# Substitutions in a minibinder against a Bacteroidota protein-tyrosine-phosphatase

A loop tyrosine, the second of an adjacent pair, was the most distinctive residue of the site on this protein-tyrosine-phosphatase from Bacteroidota. Both helices of the starting interface, from a 92-residue minibinder, touched it. All structures and outcomes here were computed, and none was tested by experiment.

Target sequence: MKVLFVCLGNICRSPLAEAIFKEKLRQRGLAKNYVADSCGTSNYNLGDDPDPRTIRSARKNDIPIQHIARQLRDADFEEFDLILAMDANNLRNIQSRTRPEGRSKVKLMRSYDPSGEGDVPDPYYGNEKDFDEVFEILERSVENLIEQLTKTRAKS

Starting binder sequence: MSEAERKAEEILEMFLKMARKVYEVEAKEARKRGHVDADAVKRELESGYEHHIAAVRKFTAPEYHAESERRLKEALEKYLEKVEELRRELGQ

Predicted complex (target, then binder):
């Protein structure tokens, strides 16, 4: 199964979501069953590593992270089975590029958050506390996502 | 410089960095292809501008808003003009 995480700039939220997803699957022995990537709706940070504060947040939680920022491509809609937008603006941008029949694979990341739906807030202009909040939201949302994905496969 | 004034300067610098990256990437590709979708590039710059306006309003004290927003608008207009110059350079 192929999962794509999408935010605006692909340096703070979506690369962290990708890294958390990969690490949780590795810990469950399921890494070979999934492909994950991340991208941005904009070209603002093309070619950049994740934000240093994102890297610190991942490192603080023992999550390996390595990514080079890229923009969403039309080919992504064919390649990925599930596309997860970090916020409503990301979702609208992705949907404006998607044919109607492809929109069912595009969902909000926090539709998987057991603590409540909404946006993953953009921490870019904020401080360390904002990056910690983003980590907590993504960690629990990704955990629940994986439980749903693996529960479906286990019912065979 | 106060923390709020420092944040206002940081937001402007963030916008300038983003606008430069957007323009440089698009101009390089446009010159390679011989064609630019100028309206699409302008929309990208305007969208980034709106994000930075919102950041000024959220993270800086109100007494800095008018000057910061003016500086952001001025920077936006300079990059919109660069996109028009690129379009003319390519004969469009």
């Amino acid at each position: 199964m192929k999962v794509l995480f999408v935010c605006l700039g692909n340096i703070c939220r979506s690369p962290l979501a990708e890294a958390i997803f990969k690490e949780k699957l590795r810990q469950r022995g399921l890494a070979k069953n999934y492909v994950a990537d991340s991208c941005g709706t904009s070209n603002y940070n093309l070619g950049d590593d994740p934000d240093p504060r994102t890297i610190r947040s991942a490192r603080k939680n023992d999550i390996p992270i390595q990514h080079i920022a890229r923009q969403l491509r039309d080919a992504d809609f064919e390649e990925f089975d599930l596309i997860l937008a970090m916020d409503a603006n990301n979702l609208r941008n992705i949907q404006s590029r998607t044919r109607p029949e492809g929109r069912s694979k595009v969902k909000l990341m926090r539709s998987y958050d057991p603590s409540g739906e909404g946006d993953v807030p953009d921490p870019y202009y904020g401080n360390e506390k904002d990056f910690d909040e983003v980590f907590e939201i993504l960690e629990r949302s990704v955990e629940n996502l994986i439980e749903q994905l693996t529960k479906t496969r286990a019912k065979s | 410089m106060s923390e709020a004034e420092r944040k206002a300067e940081e937001i402007l610098e963030m916008f300038l960095k983003m606008a430069r990256k957007v323009y440089e990437v698009e101009a390089k590709e446009a010159r390679k292809r011989g064609h630019v979708d100028a309206d699409a590039v302008k929309r990208e710059l305007e969208s980034g501008y709106e994000h930075h306006i919102a950041a000024v309003r959220k993270f800086t004290a109100p007494e800095y808003h008018a000057e910061s927003e003016r500086r952001l608008k001025e920077a936006l207009e300079k990059y919109l003009e660069k996109v028009e110059e690129l379009r003319r350079e390519l004969g469009q």

That tyrosine was the target's Y125. Binder residues M14, H52, A55 and F59 packed against it, while K7 hydrogen-bonded to its backbone. A second target loop, S42 to L46, met the binder's M18, K21, V22, V25 and E26 from helix 1, and E44 and G48 from helix 2. The binder's H51 rested on the target's L8.

Each round made substitutions in the template, the best binder design up to that point, and was compared with it.

## Round 1: I11V/V25R/G48L

In helix 1, I11 grazed the target's Y125 and V25 packed on its L46. In helix 2, G48 made a backbone hydrogen bond to the target's Y44. Predicted affinity increased, and this design became the template.

The binder shifted on the target. V11 packed on Y125, L48 reached the target's L8, and R25 kept L46 while packing on the target's N43 and hydrogen-bonding to its backbone. The binder's K21 gave up a salt bridge with the target's D48 and settled against Y44. Added nonpolar contact and arginine's reach may both have helped, but no single substitution could be credited.

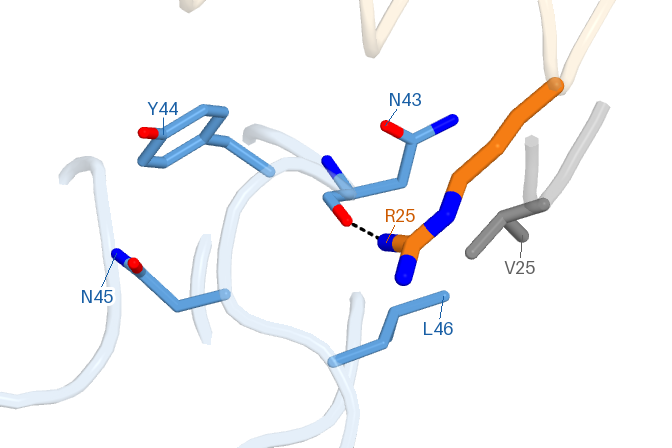
V25R beside target residues N43, Y44, N45 and L46, with the old side chain gray, the new one orange and the target's residues blue. These views use one predicted model apiece and draw its polar contacts as dashes; the text goes by what most predictions agree on, which may be fewer bonds.

## Round 2: V11W/K21F/F59Q

The binder's V11 touched the target's Y125, K21 packed on Y44 and bonded to its backbone, and F59 covered Y125, G126 and D130. The variant was predicted to bind far more weakly.

It could not be placed reliably on the target. Crowding by tryptophan, loss of the lysine's hydrogen bond and removal of the ring at position 59 were all possible causes.

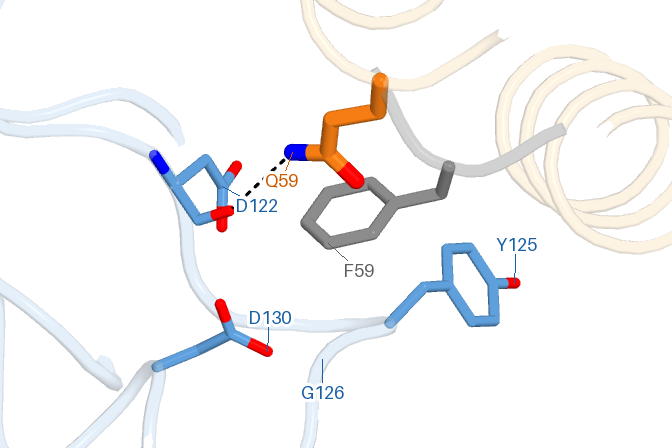
F59Q with target residues D122, Y125, G126 and D130.

## Round 3: K21Y/V22P/L48H

Binder residues K21 and V22 both lay against the target's Y44, and L48 against its L8. Together, the substitutions were predicted to be very harmful.

No dependable complex emerged. Proline lacks the backbone NH that a helix needs and may have distorted helix 1, although the other two substitutions could also have contributed.

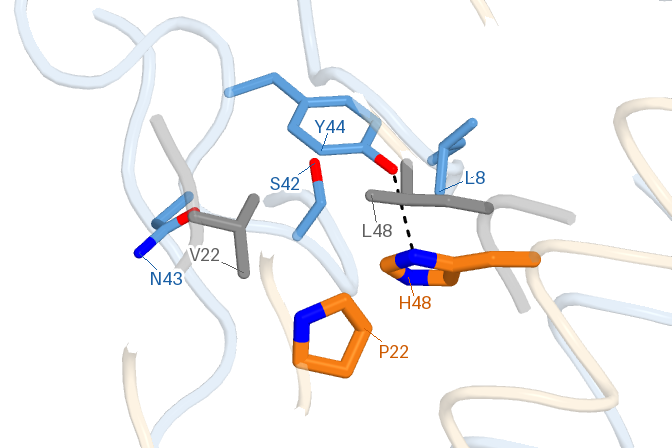
L48H and V22P near target residues L8, S42, N43 and Y44.

## Round 4: E10S/E26F/L48Q

The binder's E10 packed on the target's Y125, E26 hydrogen-bonded to N43, and L48 contacted L8. Predicted affinity decreased sharply.

The binding position was again uncertain. Serine had less reach, phenylalanine could not make the glutamate's hydrogen bond, and glutamine brought a polar group to a nonpolar contact. Their effects could not be separated.

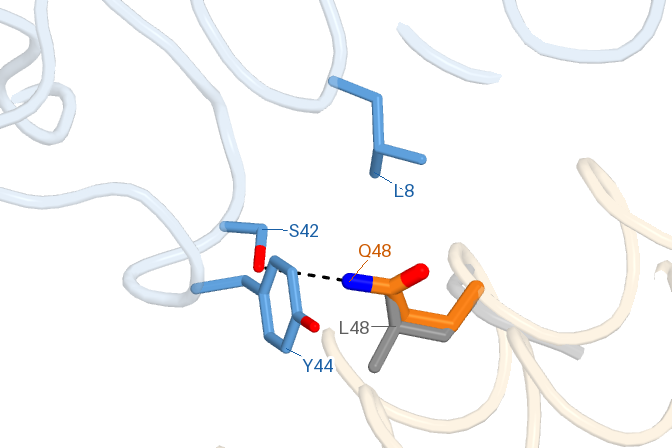
L48Q with target residues L8, S42 and Y44.

## Round 5: F59M

F59, in binder helix 2, spread over the target's Y125, G126 and D130. With methionine there, the design was predicted to bind more weakly.

M59 retained only Y125. A flexible chain probably covered this surface less well than a broad, flat ring.

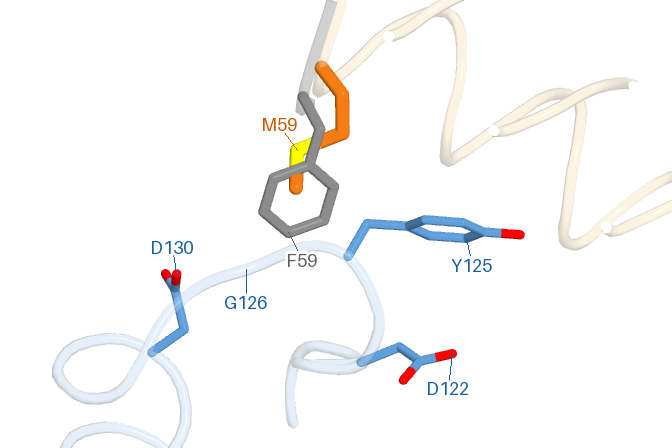
F59M beside target residues D122, Y125, G126 and D130.

## Round 6: E44D

The binder's E44, in helix 2, packed on the target's S42 and hydrogen-bonded to S42, Q71 and the N43 backbone. Shortening it was predicted to be helpful, and D44 entered the template.

Aspartate kept Q71 but exchanged the S42 and N43 contacts for a hydrogen bond to the target's N93 and a salt bridge with its R97. Nearby, the binder's R43 packed on N93 and R97, and the S47 side chain switched its hydrogen bond from the target's N89 to N93. The shorter acid apparently let helix 2 sit more snugly against this polar patch.

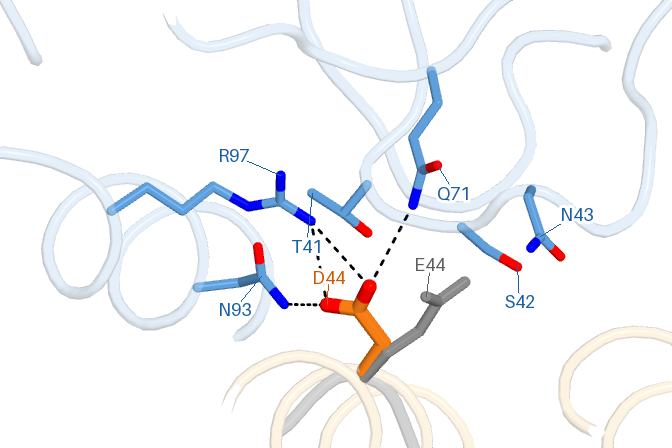
E44D among target residues T41, S42, N43, Q71, N93 and R97.

## Round 7: F59H

In the new template, the binder's F59 lay on the target's Y125 and G126. Predicted affinity decreased with histidine in its place.

Like methionine, H59 touched only Y125. Having a ring was evidently insufficient, and phenylalanine's larger nonpolar face seemed to matter.

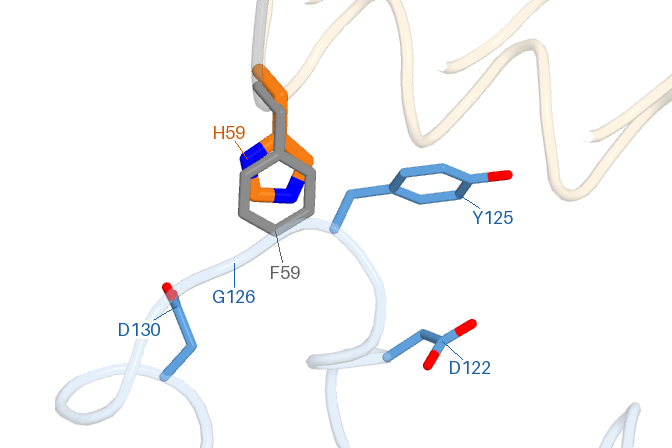
F59H with target residues D122, Y125, G126 and D130.

## Round 8: K58H

K58, in binder helix 2, only brushed the target's P121, D130 and E133. The substitution was predicted to be harmless but brought no gain, so the template kept lysine.

H58 had no lasting target contact. Despite the nearby acids, the lysine had probably contributed little.

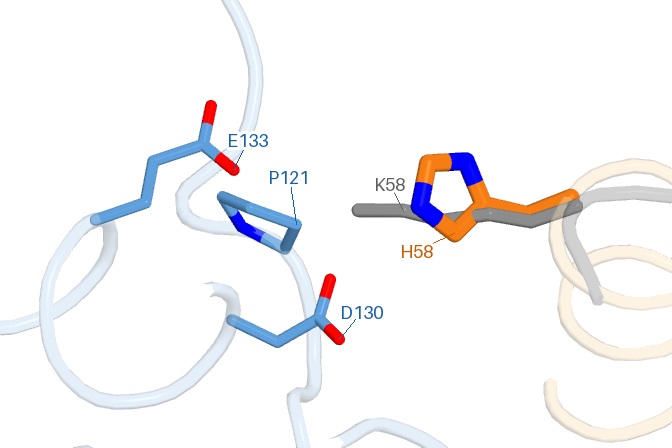
K58H near target residues P121, D130 and E133.

## Round 9: R43F/S47A/E50D

Along binder helix 2, R43 packed on the target's N93 and R97, S47 hydrogen-bonded to N89 and N93, and E50 formed a salt bridge with R92. This combination was predicted to bind much more weakly.

F43 packed on the target's N93 and S96, and D50 preserved the salt bridge. A47 made only faint contact, however, and the binder's D44 lost its bond to N93. The thinning of hydrogen bonds around N93 was a plausible cause, though no substitution was isolated.

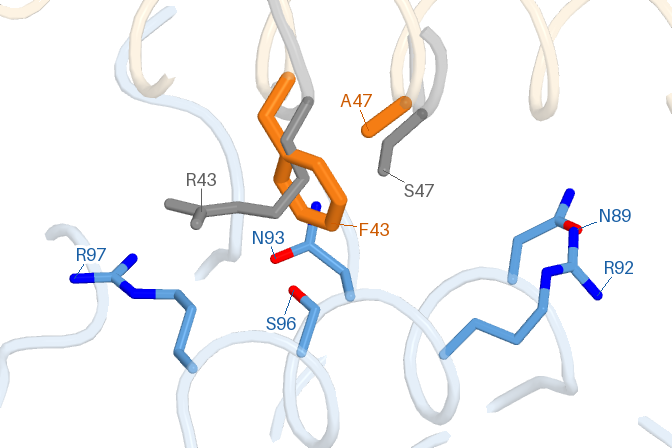
R43F and S47A facing target residues N89, R92, N93, S96 and R97.

## Round 10: V22A/D44A/F59L

The binder's V22 packed on the target's N43 and Y44, D44 engaged Q71, N93 and R97, and F59 covered Y125 and G126. A large decrease in affinity was predicted.

Modelling gave no trustworthy arrangement of the two proteins. Trimming side chains at three separate parts of the interface may have left too little to hold the binder in place.

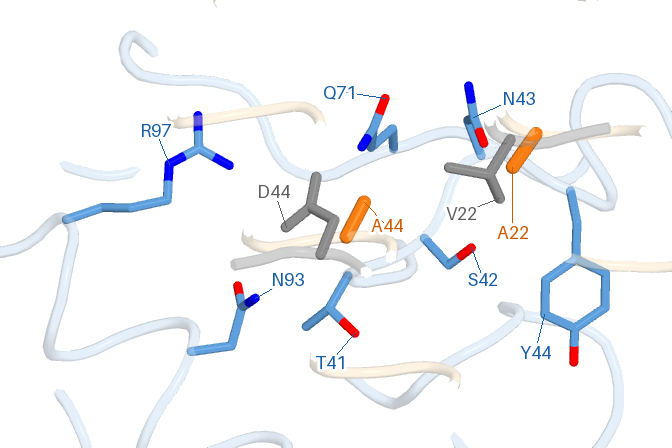
D44A and V22A with target residues T41, S42, N43, Y44, Q71, N93 and R97.

## Round 11: R43A

The binder's R43 packed on the target's N93 and R97, which put two positive charges close together. Alanine was predicted to be harmful.

A43 scarcely reached N93, and the binder's S47 lost its hydrogen bond to that residue. The long side chain's packing seemed to outweigh any charge repulsion.

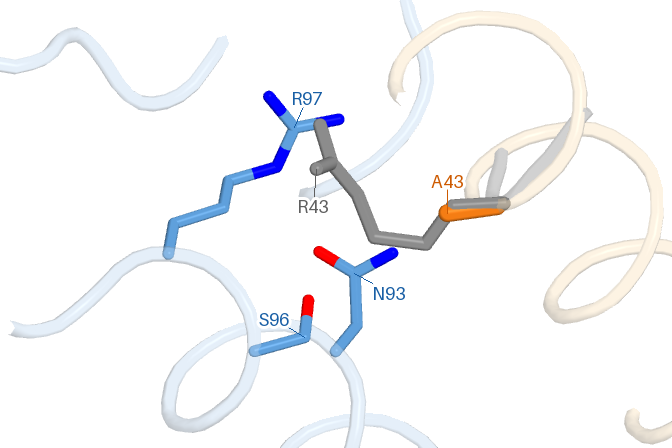
R43A opposite target residues N93, S96 and R97.

## Round 12: M14K/V22S/R43E

The binder's M14 lay across the target's Y124 and Y125, V22 against N43 and Y44, and R43 against N93 and R97. Predicted affinity fell steeply.

K14 kept only Y125, and S22 traded packing for a hydrogen bond to the target's N43. E43 formed no salt bridge with R97 and merely skimmed R92, N93 and S96. The binder's E26 and S47 also lost hydrogen bonds. Poorer packing at all three positions may have contributed.

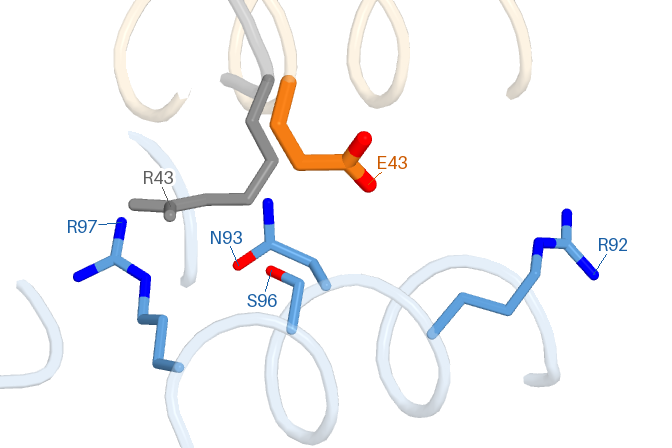
R43E near target residues R92, N93, S96 and R97.

## Round 13: D44H

The binder's D44 hydrogen-bonded to the target's Q71 and N93 and paired with R97. The histidine variant was predicted to bind more weakly.

H44 turned to the target's S42 and lost the aspartate's partners, while the binder's E26 lost its bond to N43. A bulkier, largely neutral ring apparently could not stand in for a compact acid.

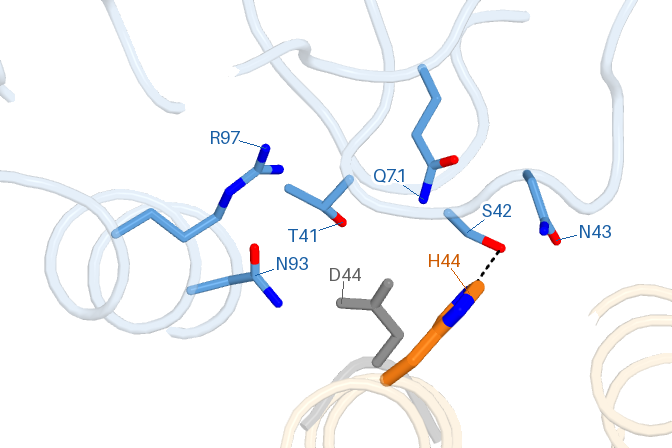
D44H among target residues T41, S42, N43, Q71, N93 and R97.

## Round 14: F15I/V22F/E50R

F15, in binder helix 1, had no persistent target contact. V22 packed on the target's N43 and Y44, and E50 paired with R92. The set was predicted to be strongly harmful.

I15 reached the target's Y125, but F22 lost Y44. R50 hydrogen-bonded to N89 and packed on R92, replacing a salt bridge with like charges, and the binder's R43 came off N93 and R97. Charge reversal was a reasonable suspect but was never tested alone.

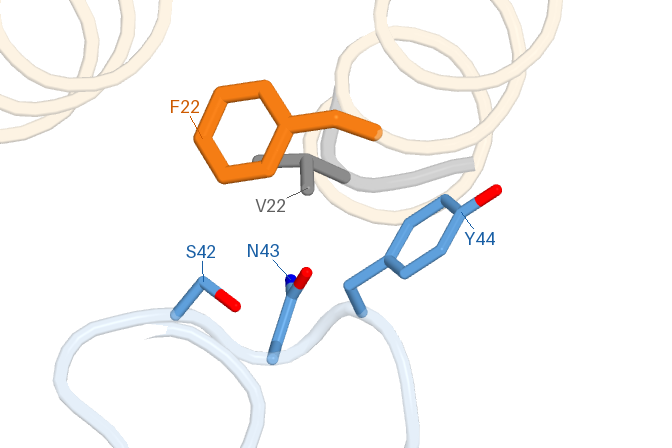
V22F beside target residues S42, N43 and Y44.

## Round 15: A66E

A66 sat in binder helix 3 and made no regular contact with the target. Predicted affinity was essentially unchanged, and the substitution was not kept.

E66 also stayed clear of the target, which probably explained the lack of effect.

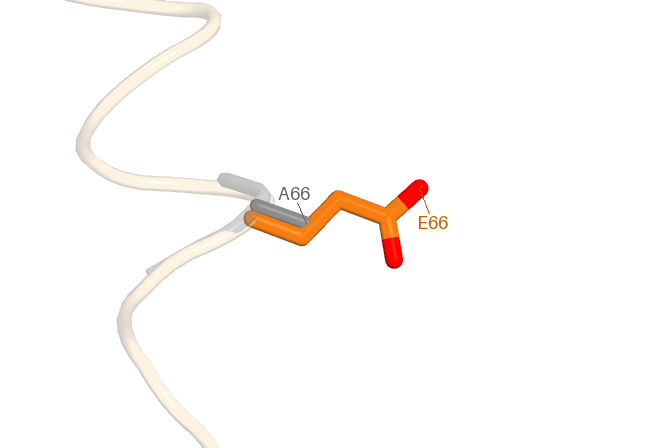
A66E, with no target residue close enough to be drawn.

## Round 16: M18K

M18, in binder helix 1, packed on the target's Y44. Lysine was predicted to weaken binding.

K18 still touched Y44 and added a hydrogen bond to the target's Y125. Elsewhere, the binder's R25 lost L46, and R43 and S47 lost N93. The new bond may not have repaid those losses or the cost of placing a charge between aromatic rings.

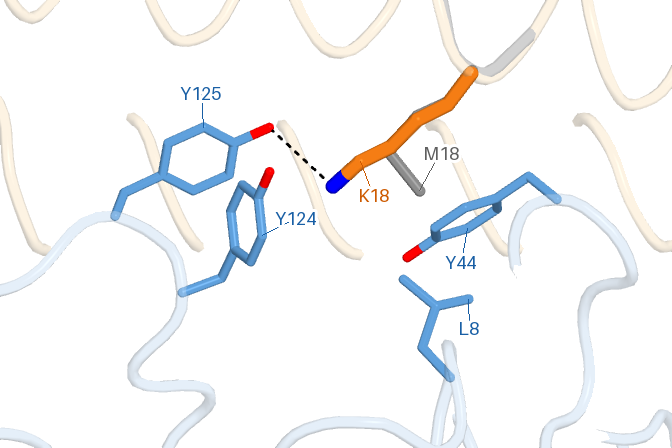
M18K with target residues L8, Y44, Y124 and Y125.

## Round 17: A19M

A19, in binder helix 1, had no stable contact with the target. The variant was predicted to bind more tightly and became the template.

M19 made no stable target contact either, so the interface did not explain the gain. Better packing within the binder was one untested possibility.

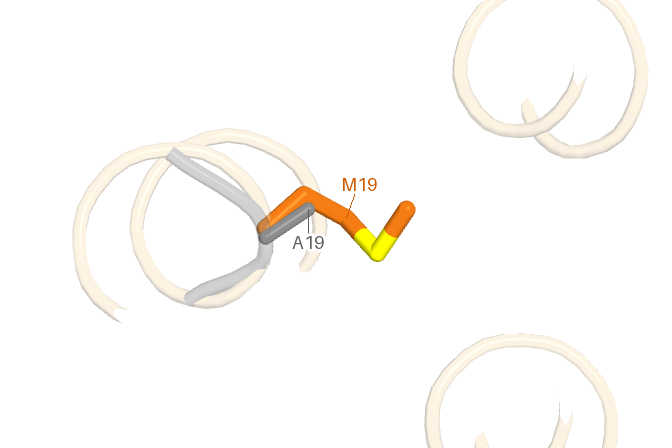
A19M, with no target residue near enough to be shown.

## Round 18: D44E

The binder's D44 still engaged the target's Q71, N93 and R97. Restoring glutamate decreased predicted affinity, so aspartate stayed.

E44 kept Q71 but returned to the target's S42 and N43 backbone, giving up N93 and R97. The binder's S47 also lost N93. This mirrored round 6 and supported the inference that length mattered even with charge held constant.

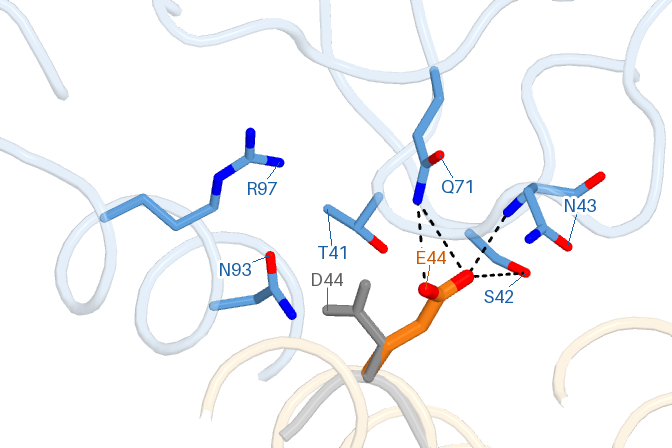
D44E among target residues T41, S42, N43, Q71, N93 and R97.

## The resulting design

The best design came from round 17 and carried I11V/A19M/V25R/E44D/G48L. It was predicted to bind far more tightly than the starting binder, with a confidently modelled interface.

Final binder sequence: MSEAERKAEEVLEMFLKMMRKVYEREAKEARKRGHVDADAVKRDLESLYEHHIAAVRKFTAPEYHAESERRLKEALEKYLEKVEELRRELGQ

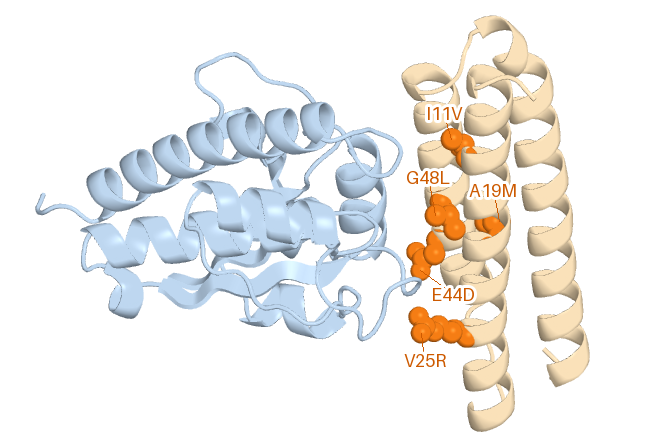
The whole final complex, with the target pale blue, the binder pale orange and the side chains that differ from the start as orange spheres.

## What the predictions favored

Around the target's Y125, the predictions favored broad nonpolar cover. Phenylalanine at binder position 59 did better than methionine or histidine, and the binder's V11, M14, H52 and A55 also packed on this tyrosine.

At the target's N43 to L46 loop, they favored methionine over lysine at binder position 18. The binder's V22 supplied further packing, and K21, R25 and E26 supplied hydrogen bonds, while L48 and H51 covered the target's L8. Support for V22, R25 and L48 came only from combined substitutions.

The target's polar patch of Q71, N89, R92, N93, S96 and R97 was best matched by a short acid at binder position 44, where aspartate outperformed glutamate and histidine. Arginine did better than alanine at position 43, despite the nearby R97. The binder's S47 bonded to N93 and E50 paired with R92, though neither was varied alone. Away from the interface, methionine was preferred to alanine at binder position 19, for reasons that remained unclear.

The predictions argued against shrinking side chains that packed well, or accepting a new hydrogen bond at the expense of existing contacts. More tentatively, they disfavored proline within helix 1, polar replacements for the binder's L48, and a positive charge at position 50 facing the target's R92.